The target is a PqqD family protein from Cryptobacteroides, and the sequence used may represent a single domain of it. The binding site comprises an exposed strand, the loop that follows it and the face of a neighbouring helix.

Target sequence: MKIRKGLKLRKIGSCHMVVKPGSKADLTDVYTLNGTAAWLWQKASGTDFTPEMMAGWLCDEYDVDRDTAEHDTAAMLEDWKKAGLLQDSAE

Starting binder, a nanobody of 114 residues: QVQLVESGGGLVQVGGSLRLSCVVSGSISSSSTMGWYRQAPGKRREMVADIYSPYLMKYAGSVKGRFTISRDNAKKTSYLQMNNVKPEDTGVYYCRLWDYGDYWGQGTQVTVSS

Predicted structure:
């Protein structure tokens, strides 16, 4: 899996925001992430990652068991997919 | 079976604030995505905000920094906090719930006056 190219993560105060660059800046949607999701975004950005890799990052950084990390990762990546934040695997 | 009821709409002055609420009745998944959409006269219905989870929210660029979406799963309620409202925010605001069905409320009118 890869994060869609051209997405920028910015920290503005305590907020983590992802901006999806477009042809019309005033119509660009804004996404907000919590701190954990932003941290995972930074680890995954510029990589070809798997859900298993991301679950491993959670287990290494947080006090969480593997089964919980896998479920949380799957749910979060489904949200990222629904929101259009992941690169399409087809074509 | 699943119904969405919006409230909190009305008349608000430019620069003012308004809080919309949407109560969901019926049995729903806590994993469902909740959102707010709006339609101004003569325009298409547009996304205002979506809340996918505590980890991810999405806003239209036109409302960023002014509007905040939130939810209270215990009350089965979604909120839209509208701050620093502008004339272009006038329209009918609809609550939406999707991912396990696609449900809309009846809409609540918001009118911004100077």
């Amino acid at each position: 899996m890869k994060i869609r190219k051209g997405l920028k993560l910015r920290k503005i105060g305590s907020c983590h925001m992802v901006v999806k660059p477009g042809s019309k800046a005033d119509l660009t949607d804004v996404y907000t992430l919590n701190g954990t999701a932003a941290w995972l975004w930074q680890k995954a950005s510029g990589t070809d990652f798997t859900p298993e890799m991301m679950a491993g990052w959670l287990c290494d950084e947080y006090d969480v068991d593997r089964d919980t990390a896998e479920h949380d990762t799957a749910a979060m990546l489904e949200d990222w997919k629904k929101a259009g934040l992941l690169q399409d695997s087809a074509e | 079976q699943v119904q969405l009821v919006e409230s909190g709409g009305g008349l608000v002055q430019v620069g003012g604030s308004l809080r919309l609420s949407c109560v969901v009745s019926g049995s729903i998944s806590s994993s469902s995505t909740m959102g707010w959409y709006r339609q101004a006269p003569g325009k298409r219905r547009e996304m205002v905000a979506d809340i996918y989870s505590p980890y991810l929210m999405k806003y239209a660029g036109s409302v960023k920094g002014r509007f905040t979406i939130s939810r209270d799963n215990a009350k089965k309620t979604s909120y839209l906090q509208m701050n620093n409202v502008k004339p272009e925010d006038t329209g009918v605001y609809y609550c939406r719930l999707w991912d396990y069905g696609d449900y809309w409320g009846q809409g609540t009118q918001v009118t911004v006056s100077s």

All structures and outcomes described here are computational predictions that have not been tested experimentally. Numbering is sequential along each chain and follows no antibody scheme.

In the starting model, the binder's CDR2 pairs with the target strand at V30 and T32 and lays side chains against the helix around D79, while CDR3 reaches target K82. Each candidate introduces two edits into the best design so far, and edit positions always refer to the binder.

Candidate 1 changes Y to R at position 52 and K to I at position 58, with a strongly unfavorable predicted effect on binding. Binder Y52 rests against target D79, K82 and A83, and binder K58 forms a salt bridge with target D29. Losing either the ring or the charge could matter, but the variant cannot be placed reliably, so its contacts are unknown.

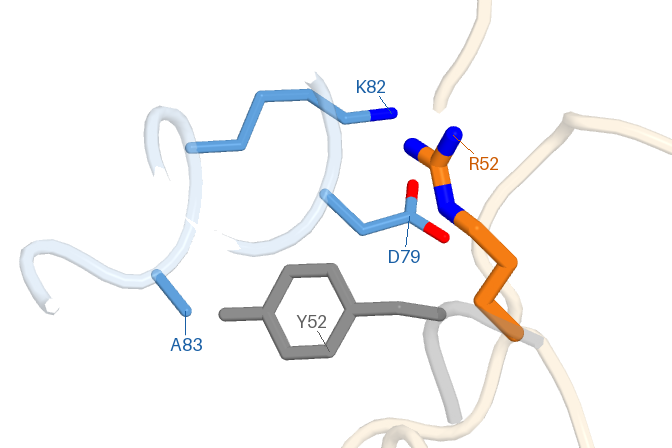
Y to R at position 52 is overlaid on the earlier pose, with the old side chain gray, the new one orange and target D79, K82 and A83 blue. Throughout, dashed lines are the polar contacts of just the one model drawn; only those that persist from model to model count as bonds in the text.

When candidate 2 introduces Y to D at position 55 and Y to P at position 59, predicted binding declines sharply, and no dependable pose remains. Binder Y55 lies against target N34, and the backbone of binder Y59 hydrogen-bonds to target V30. Proline lacks an amide hydrogen and may disrupt this strand pairing.

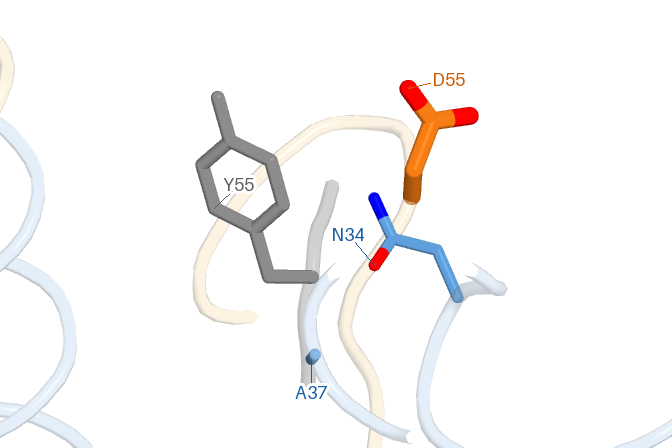
Y to D at position 55 is shown near target N34 and A37.

Following T to I at position 33 and D to E at position 99 in candidate 3, modelled binding is greatly reduced. Binder T33, in CDR1, grazes target K82, with which binder D99 forms a salt bridge. Glutamate keeps the charge but may be too long, although the uncertain pose leaves this open.

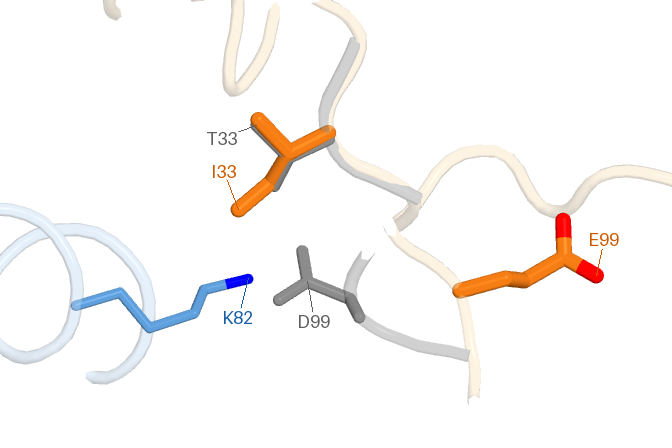
D to E at position 99 and T to I at position 33 appear with target K82.

Candidate 4, with S to I at position 53 and M to G at position 57, is predicted to reduce affinity substantially and has no settled pose. Isoleucine cannot supply the hydroxyl of binder S53, which hydrogen-bonds to target D79. Glycine may also loosen the backbone that pairs with target T32.

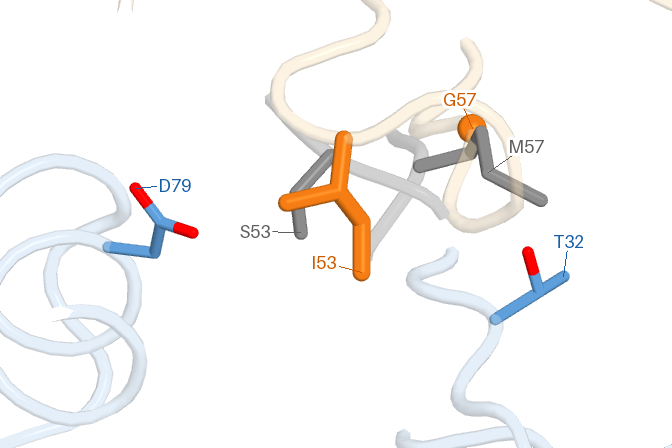
S to I at position 53 and M to G at position 57 appear with target T32 and D79.

In candidate 5, Y to M at position 52 and L to F at position 56 are computed to be highly unfavorable for binding. Binder L56 nestles between strand and helix, among target Y31, L33, D79, W80 and L85. The new placement is unresolved, but phenylalanine may crowd this pocket, while methionine removes a flat ring from the helix face.

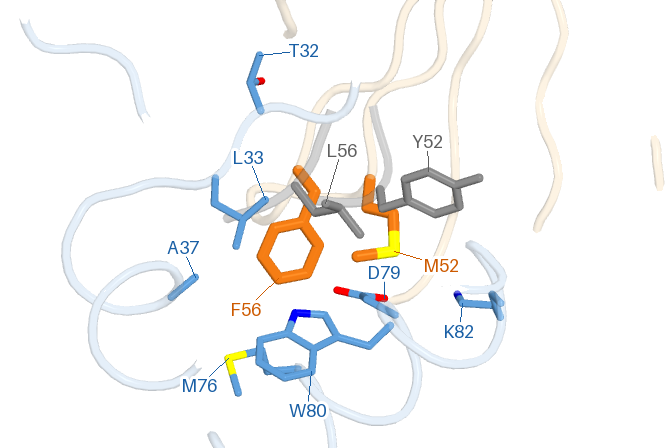
L to F at position 56 and Y to M at position 52 appear with target L33, D79, W80 and K82.

When candidate 6 brings in S to P at position 53 and L to V at position 56, expected binding falls steeply, without a credible complex. Proline presumably forfeits the hydrogen bond to target D79, and the shorter valine may underfill the pocket.

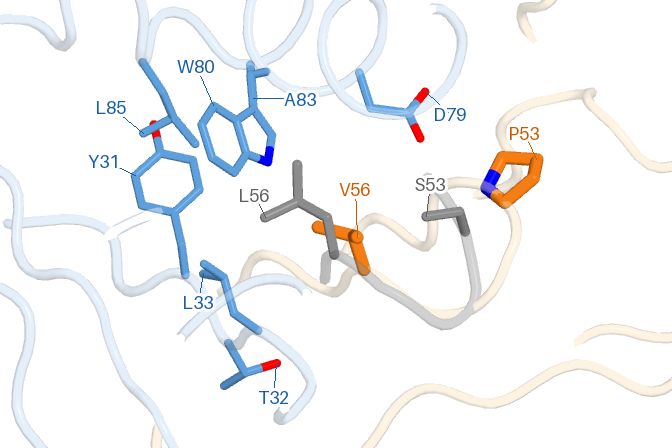
L to V at position 56 and S to P at position 53 appear with target Y31, L33 and D79.

After L to I at position 56 and Y to Q at position 59, candidate 7 shows much weaker predicted binding and an uncertain orientation. Isoleucine matches leucine in size but branches nearer the backbone, which may fit the pocket poorly. Losing the binder Y59 ring from beside target T32 is an equally possible cause.

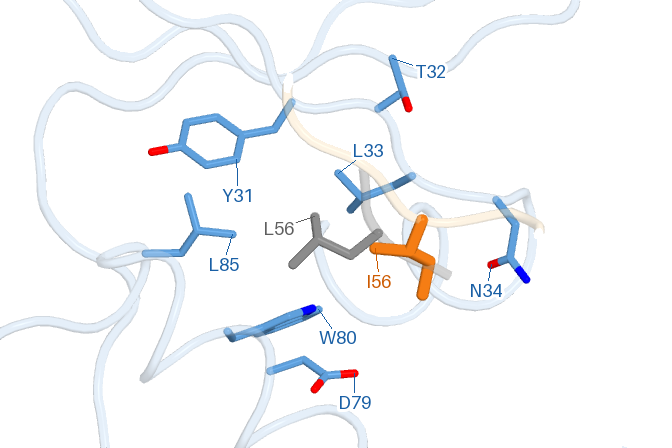
L to I at position 56 is shown among target Y31, L33, W80 and L85.

Candidate 8, carrying P to L at position 54 and D to F at position 99, is expected to lower affinity markedly and cannot be positioned with confidence. Binder P54 only brushes target N34, though its rigidity may shape the loop. Phenylalanine has no charge to sustain the salt bridge with target K82.

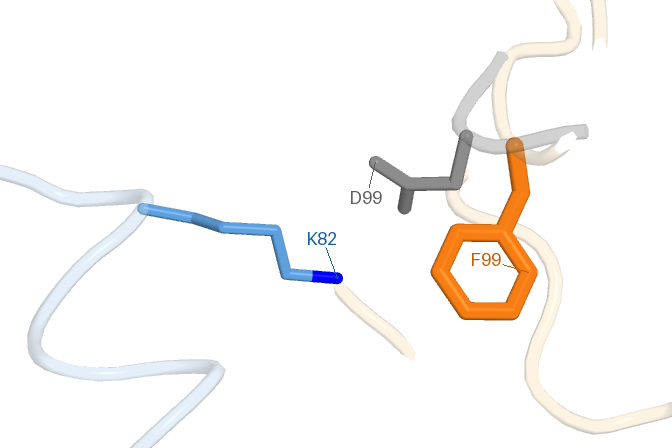
D to F at position 99 is shown beside target K82.

For candidate 9, K to L at position 58 and Y to G at position 59 have a very unfavorable predicted effect, leaving the pose undefined. The original residues together cover target D29 through T32. Leucine cannot pair with the acidic D29, and glycine gives up side-chain packing and probably makes the binder strand more flexible.

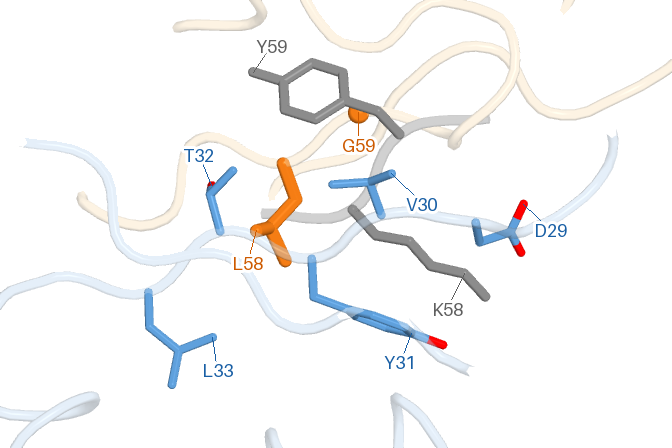
K to L at position 58 and Y to G at position 59 appear along target D29 through L33.

When Y to V at position 52 and Y to S at position 59 are introduced in candidate 10, computed binding drops heavily. No trustworthy arrangement emerges, but these small side chains probably cannot replace the broad ring contacts with the target helix and target T32.

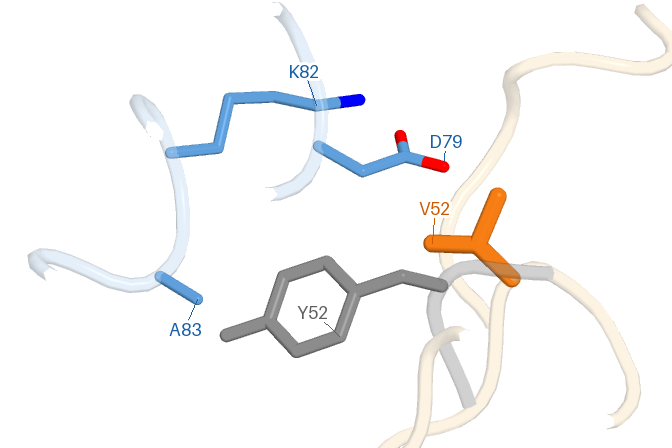
Y to V at position 52 is shown against target D79, K82 and A83.

Following S to A at position 53 and Y to Q at position 55, predicted binding of candidate 11 is much reduced and its pose is unreliable. Alanine is small, so loss of the hydrogen bond to target D79 is a likelier problem than crowding. Removing the aromatic ring beside target N34 may also contribute.

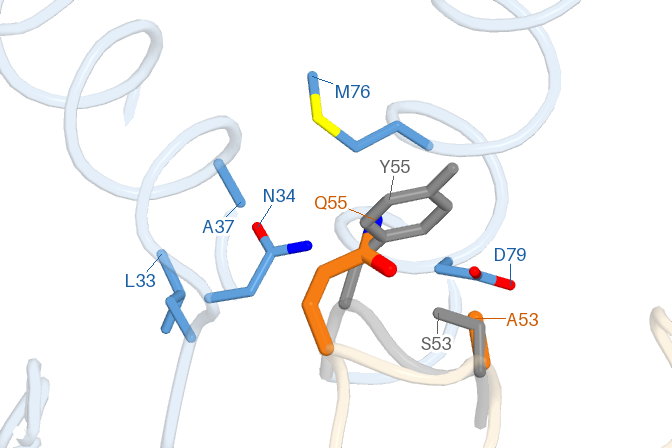
Y to Q at position 55 and S to A at position 53 appear with target N34 and D79.

Candidate 12, with T to S at position 33 and Y to Q at position 52, is predicted to weaken affinity greatly, with no clear placement. Binder T33 hardly reaches the target, which makes the lost packing of binder Y52 on the helix the more plausible cause, although the edits are not separated.

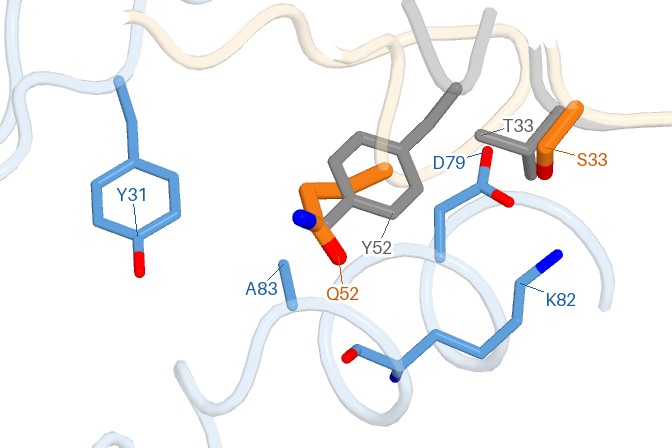
Y to Q at position 52 and T to S at position 33 appear with target D79, K82 and A83.

Candidate 13 changes T to I at position 33 and M to S at position 57, with a favorable predicted effect on binding. Binder I33 now lies against target K82, plausibly suiting the nonpolar stem of the lysine. Binder S57 keeps the backbone hydrogen bond to target T32, which needs no long side chain, and binder Y55 gains packing against target A37 and M76. Both edits are carried forward in the new best design so far. Since candidate 3 also contains I33, its decline more likely stems from E99.

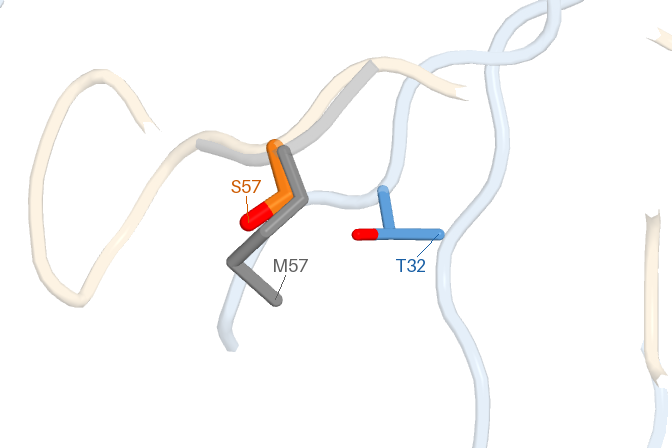
M to S at position 57 is shown beside target T32.

When candidate 14 adds Y to K at position 52 and S to Q at position 57, modelled binding declines sharply. The binder adopts a different pose. Its K52 meets target T36, W39 and Y62, hydrogen-bonding to the last, in place of the tyrosine's contacts around D79. Its Q57 loses the pairing with target T32 and only skims E61, Y62 and D63. These contacts appear to be a poor substitute for the original interface.

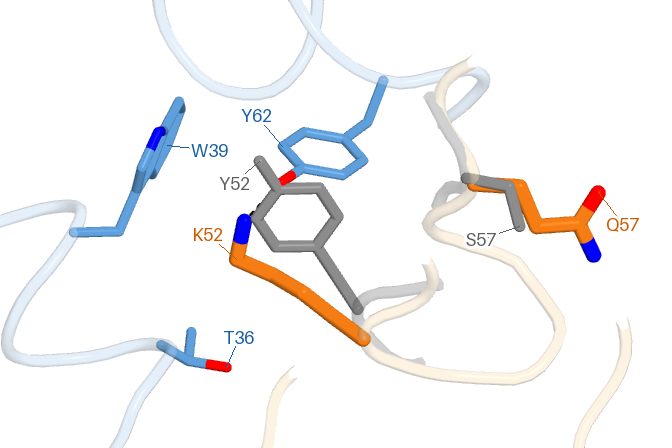
Y to K at position 52 and S to Q at position 57 appear with target T36, W39 and Y62.

After L to M at position 56 and D to S at position 99 in candidate 15, expected binding is far weaker and the complex is poorly defined. Methionine is hydrophobic but may fill the pocket less snugly than branched leucine, and serine removes the charge facing target K82.

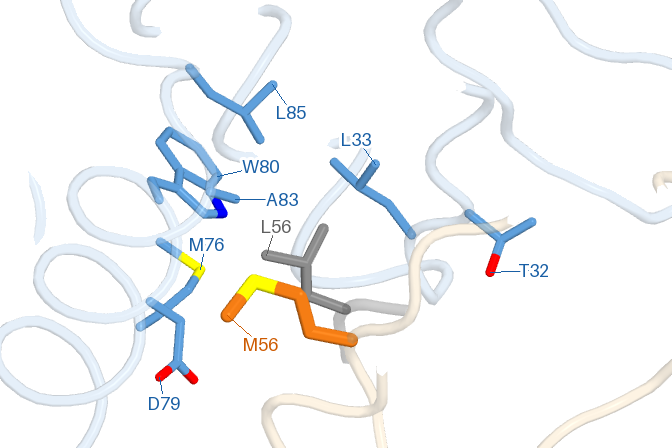
L to M at position 56 is shown among target L33, M76, W80 and L85.

Candidate 16, combining L to N at position 56 with K to V at position 58, is predicted to cut affinity substantially and finds no convincing pose. Asparagine would put a polar amide in a largely nonpolar pocket, while valine cannot form the salt bridge to target D29.

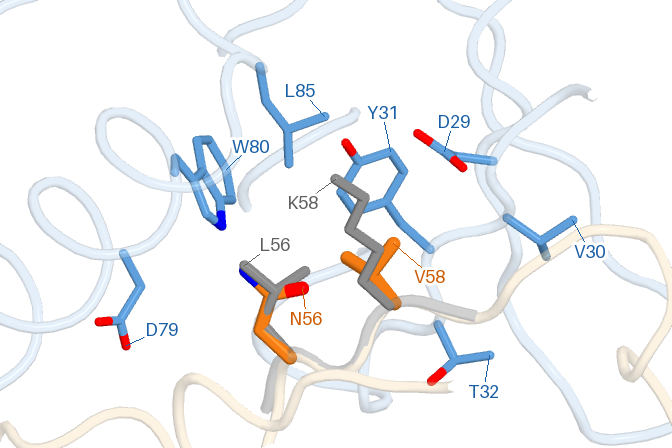
L to N at position 56 and K to V at position 58 appear with target D29, Y31 and W80.

In candidate 17, I to L at position 33 and Y to W at position 52 are computed to be strongly unfavorable for binding. Both replaced residues press against target K82, and the new contacts cannot be established. Each edit keeps its chemical class, suggesting that shape matters here and that tryptophan may be too bulky.

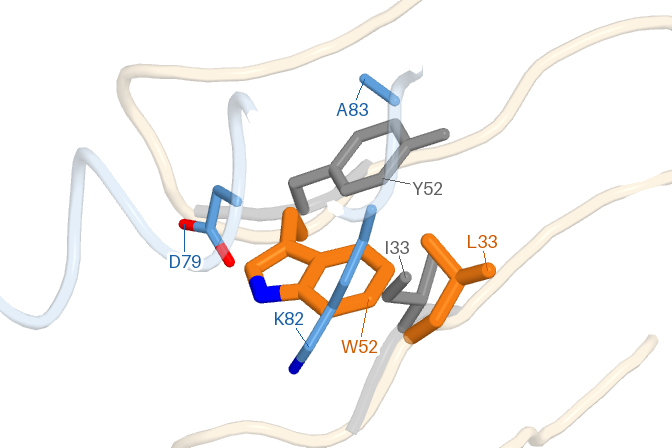
Y to W at position 52 and I to L at position 33 appear with target D79, K82 and A83.

When candidate 18 introduces I to V at position 33 and K to R at position 58, predicted binding improves. Binder R58 retains the salt bridge to target D29 and the packing against D29 and Y31, and its flat, charged guanidinium group may suit this acid and aromatic pair better than lysine does. Binder P54 gains a backbone hydrogen bond to target N34. However, binder V33 only grazes target K82, and binder L56 loses its packing against target W80, so the contacts do not fully explain the gain. Both edits are carried forward.

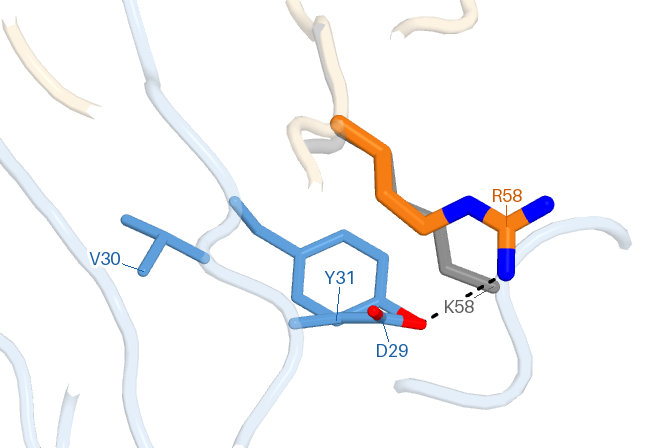
K to R at position 58 is shown with target D29, V30 and Y31.

Following S to D at position 53 and Y to R at position 55 in candidate 19, modelled binding is greatly reduced, with no reliable pose. In the best design so far, binder Y55 lies against target A37 and M76, hydrogen-bonds to D72 and pairs its backbone with N34. Arginine may fit this niche poorly, and aspartate at position 53 would probably repel target D79.

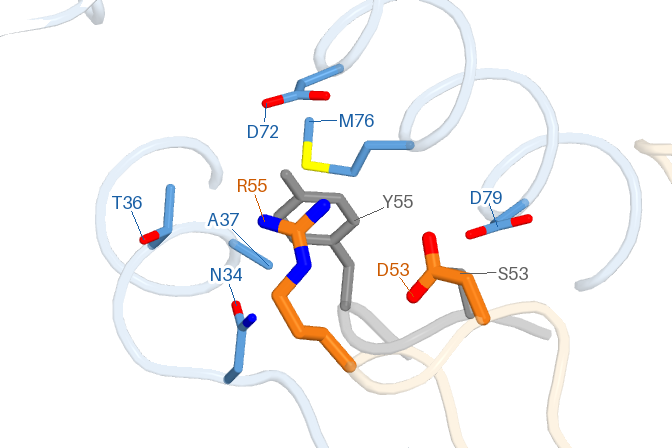
Y to R at position 55 and S to D at position 53 appear with target A37, D72, M76 and D79.

The best design overall is candidate 18, which is predicted to bind far better than the starting nanobody. Its net edits are T to V at position 33, M to S at position 57 and K to R at position 58.

Final sequence: QVQLVESGGGLVQVGGSLRLSCVVSGSISSSSVMGWYRQAPGKRREMVADIYSPYLSRYAGSVKGRFTISRDNAKKTSYLQMNNVKPEDTGVYYCRLWDYGDYWGQGTQVTVSS

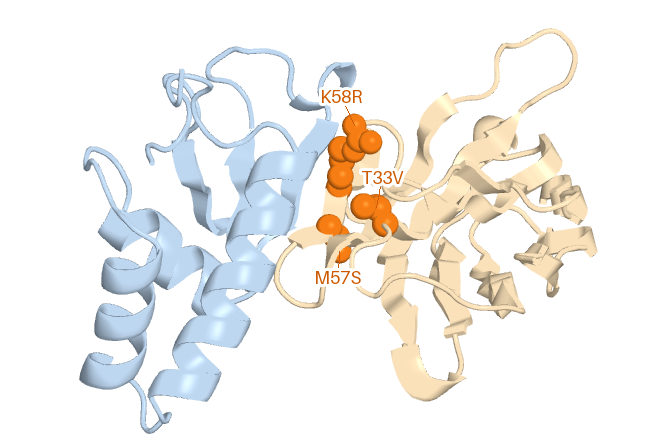
The final complex has the target in pale blue and the binder in pale orange, with side chains that differ from the start as orange spheres.

The predictions favor a binder that pairs its backbone with the target strand and covers the adjacent helix with closely fitted side chains. Because every edit has a partner, preferences at single positions are inferences. In the final model, binder Y55, S57, Y59 and G61 make backbone hydrogen bonds with target N34, T32, V30 and T28, respectively. Leucine is favored at binder position 56 for the hydrophobic pocket, tyrosine at positions 52, 55 and 59 for broad packing, and serine at position 53 for the hydrogen bond to target D79. Complementary charges flank this core, with a basic residue, preferably arginine, at position 58 facing target D29 and aspartate at position 99 facing target K82.

Binder positions 33 and 57 allow some latitude, with valine or isoleucine at the former and serine at the latter appearing in the improved designs. The predictions argue against glycine or proline in the pairing strand, against removing either salt bridge or the hydroxyl at position 53, and against replacing L56 or the interface tyrosines, even with chemically similar residues.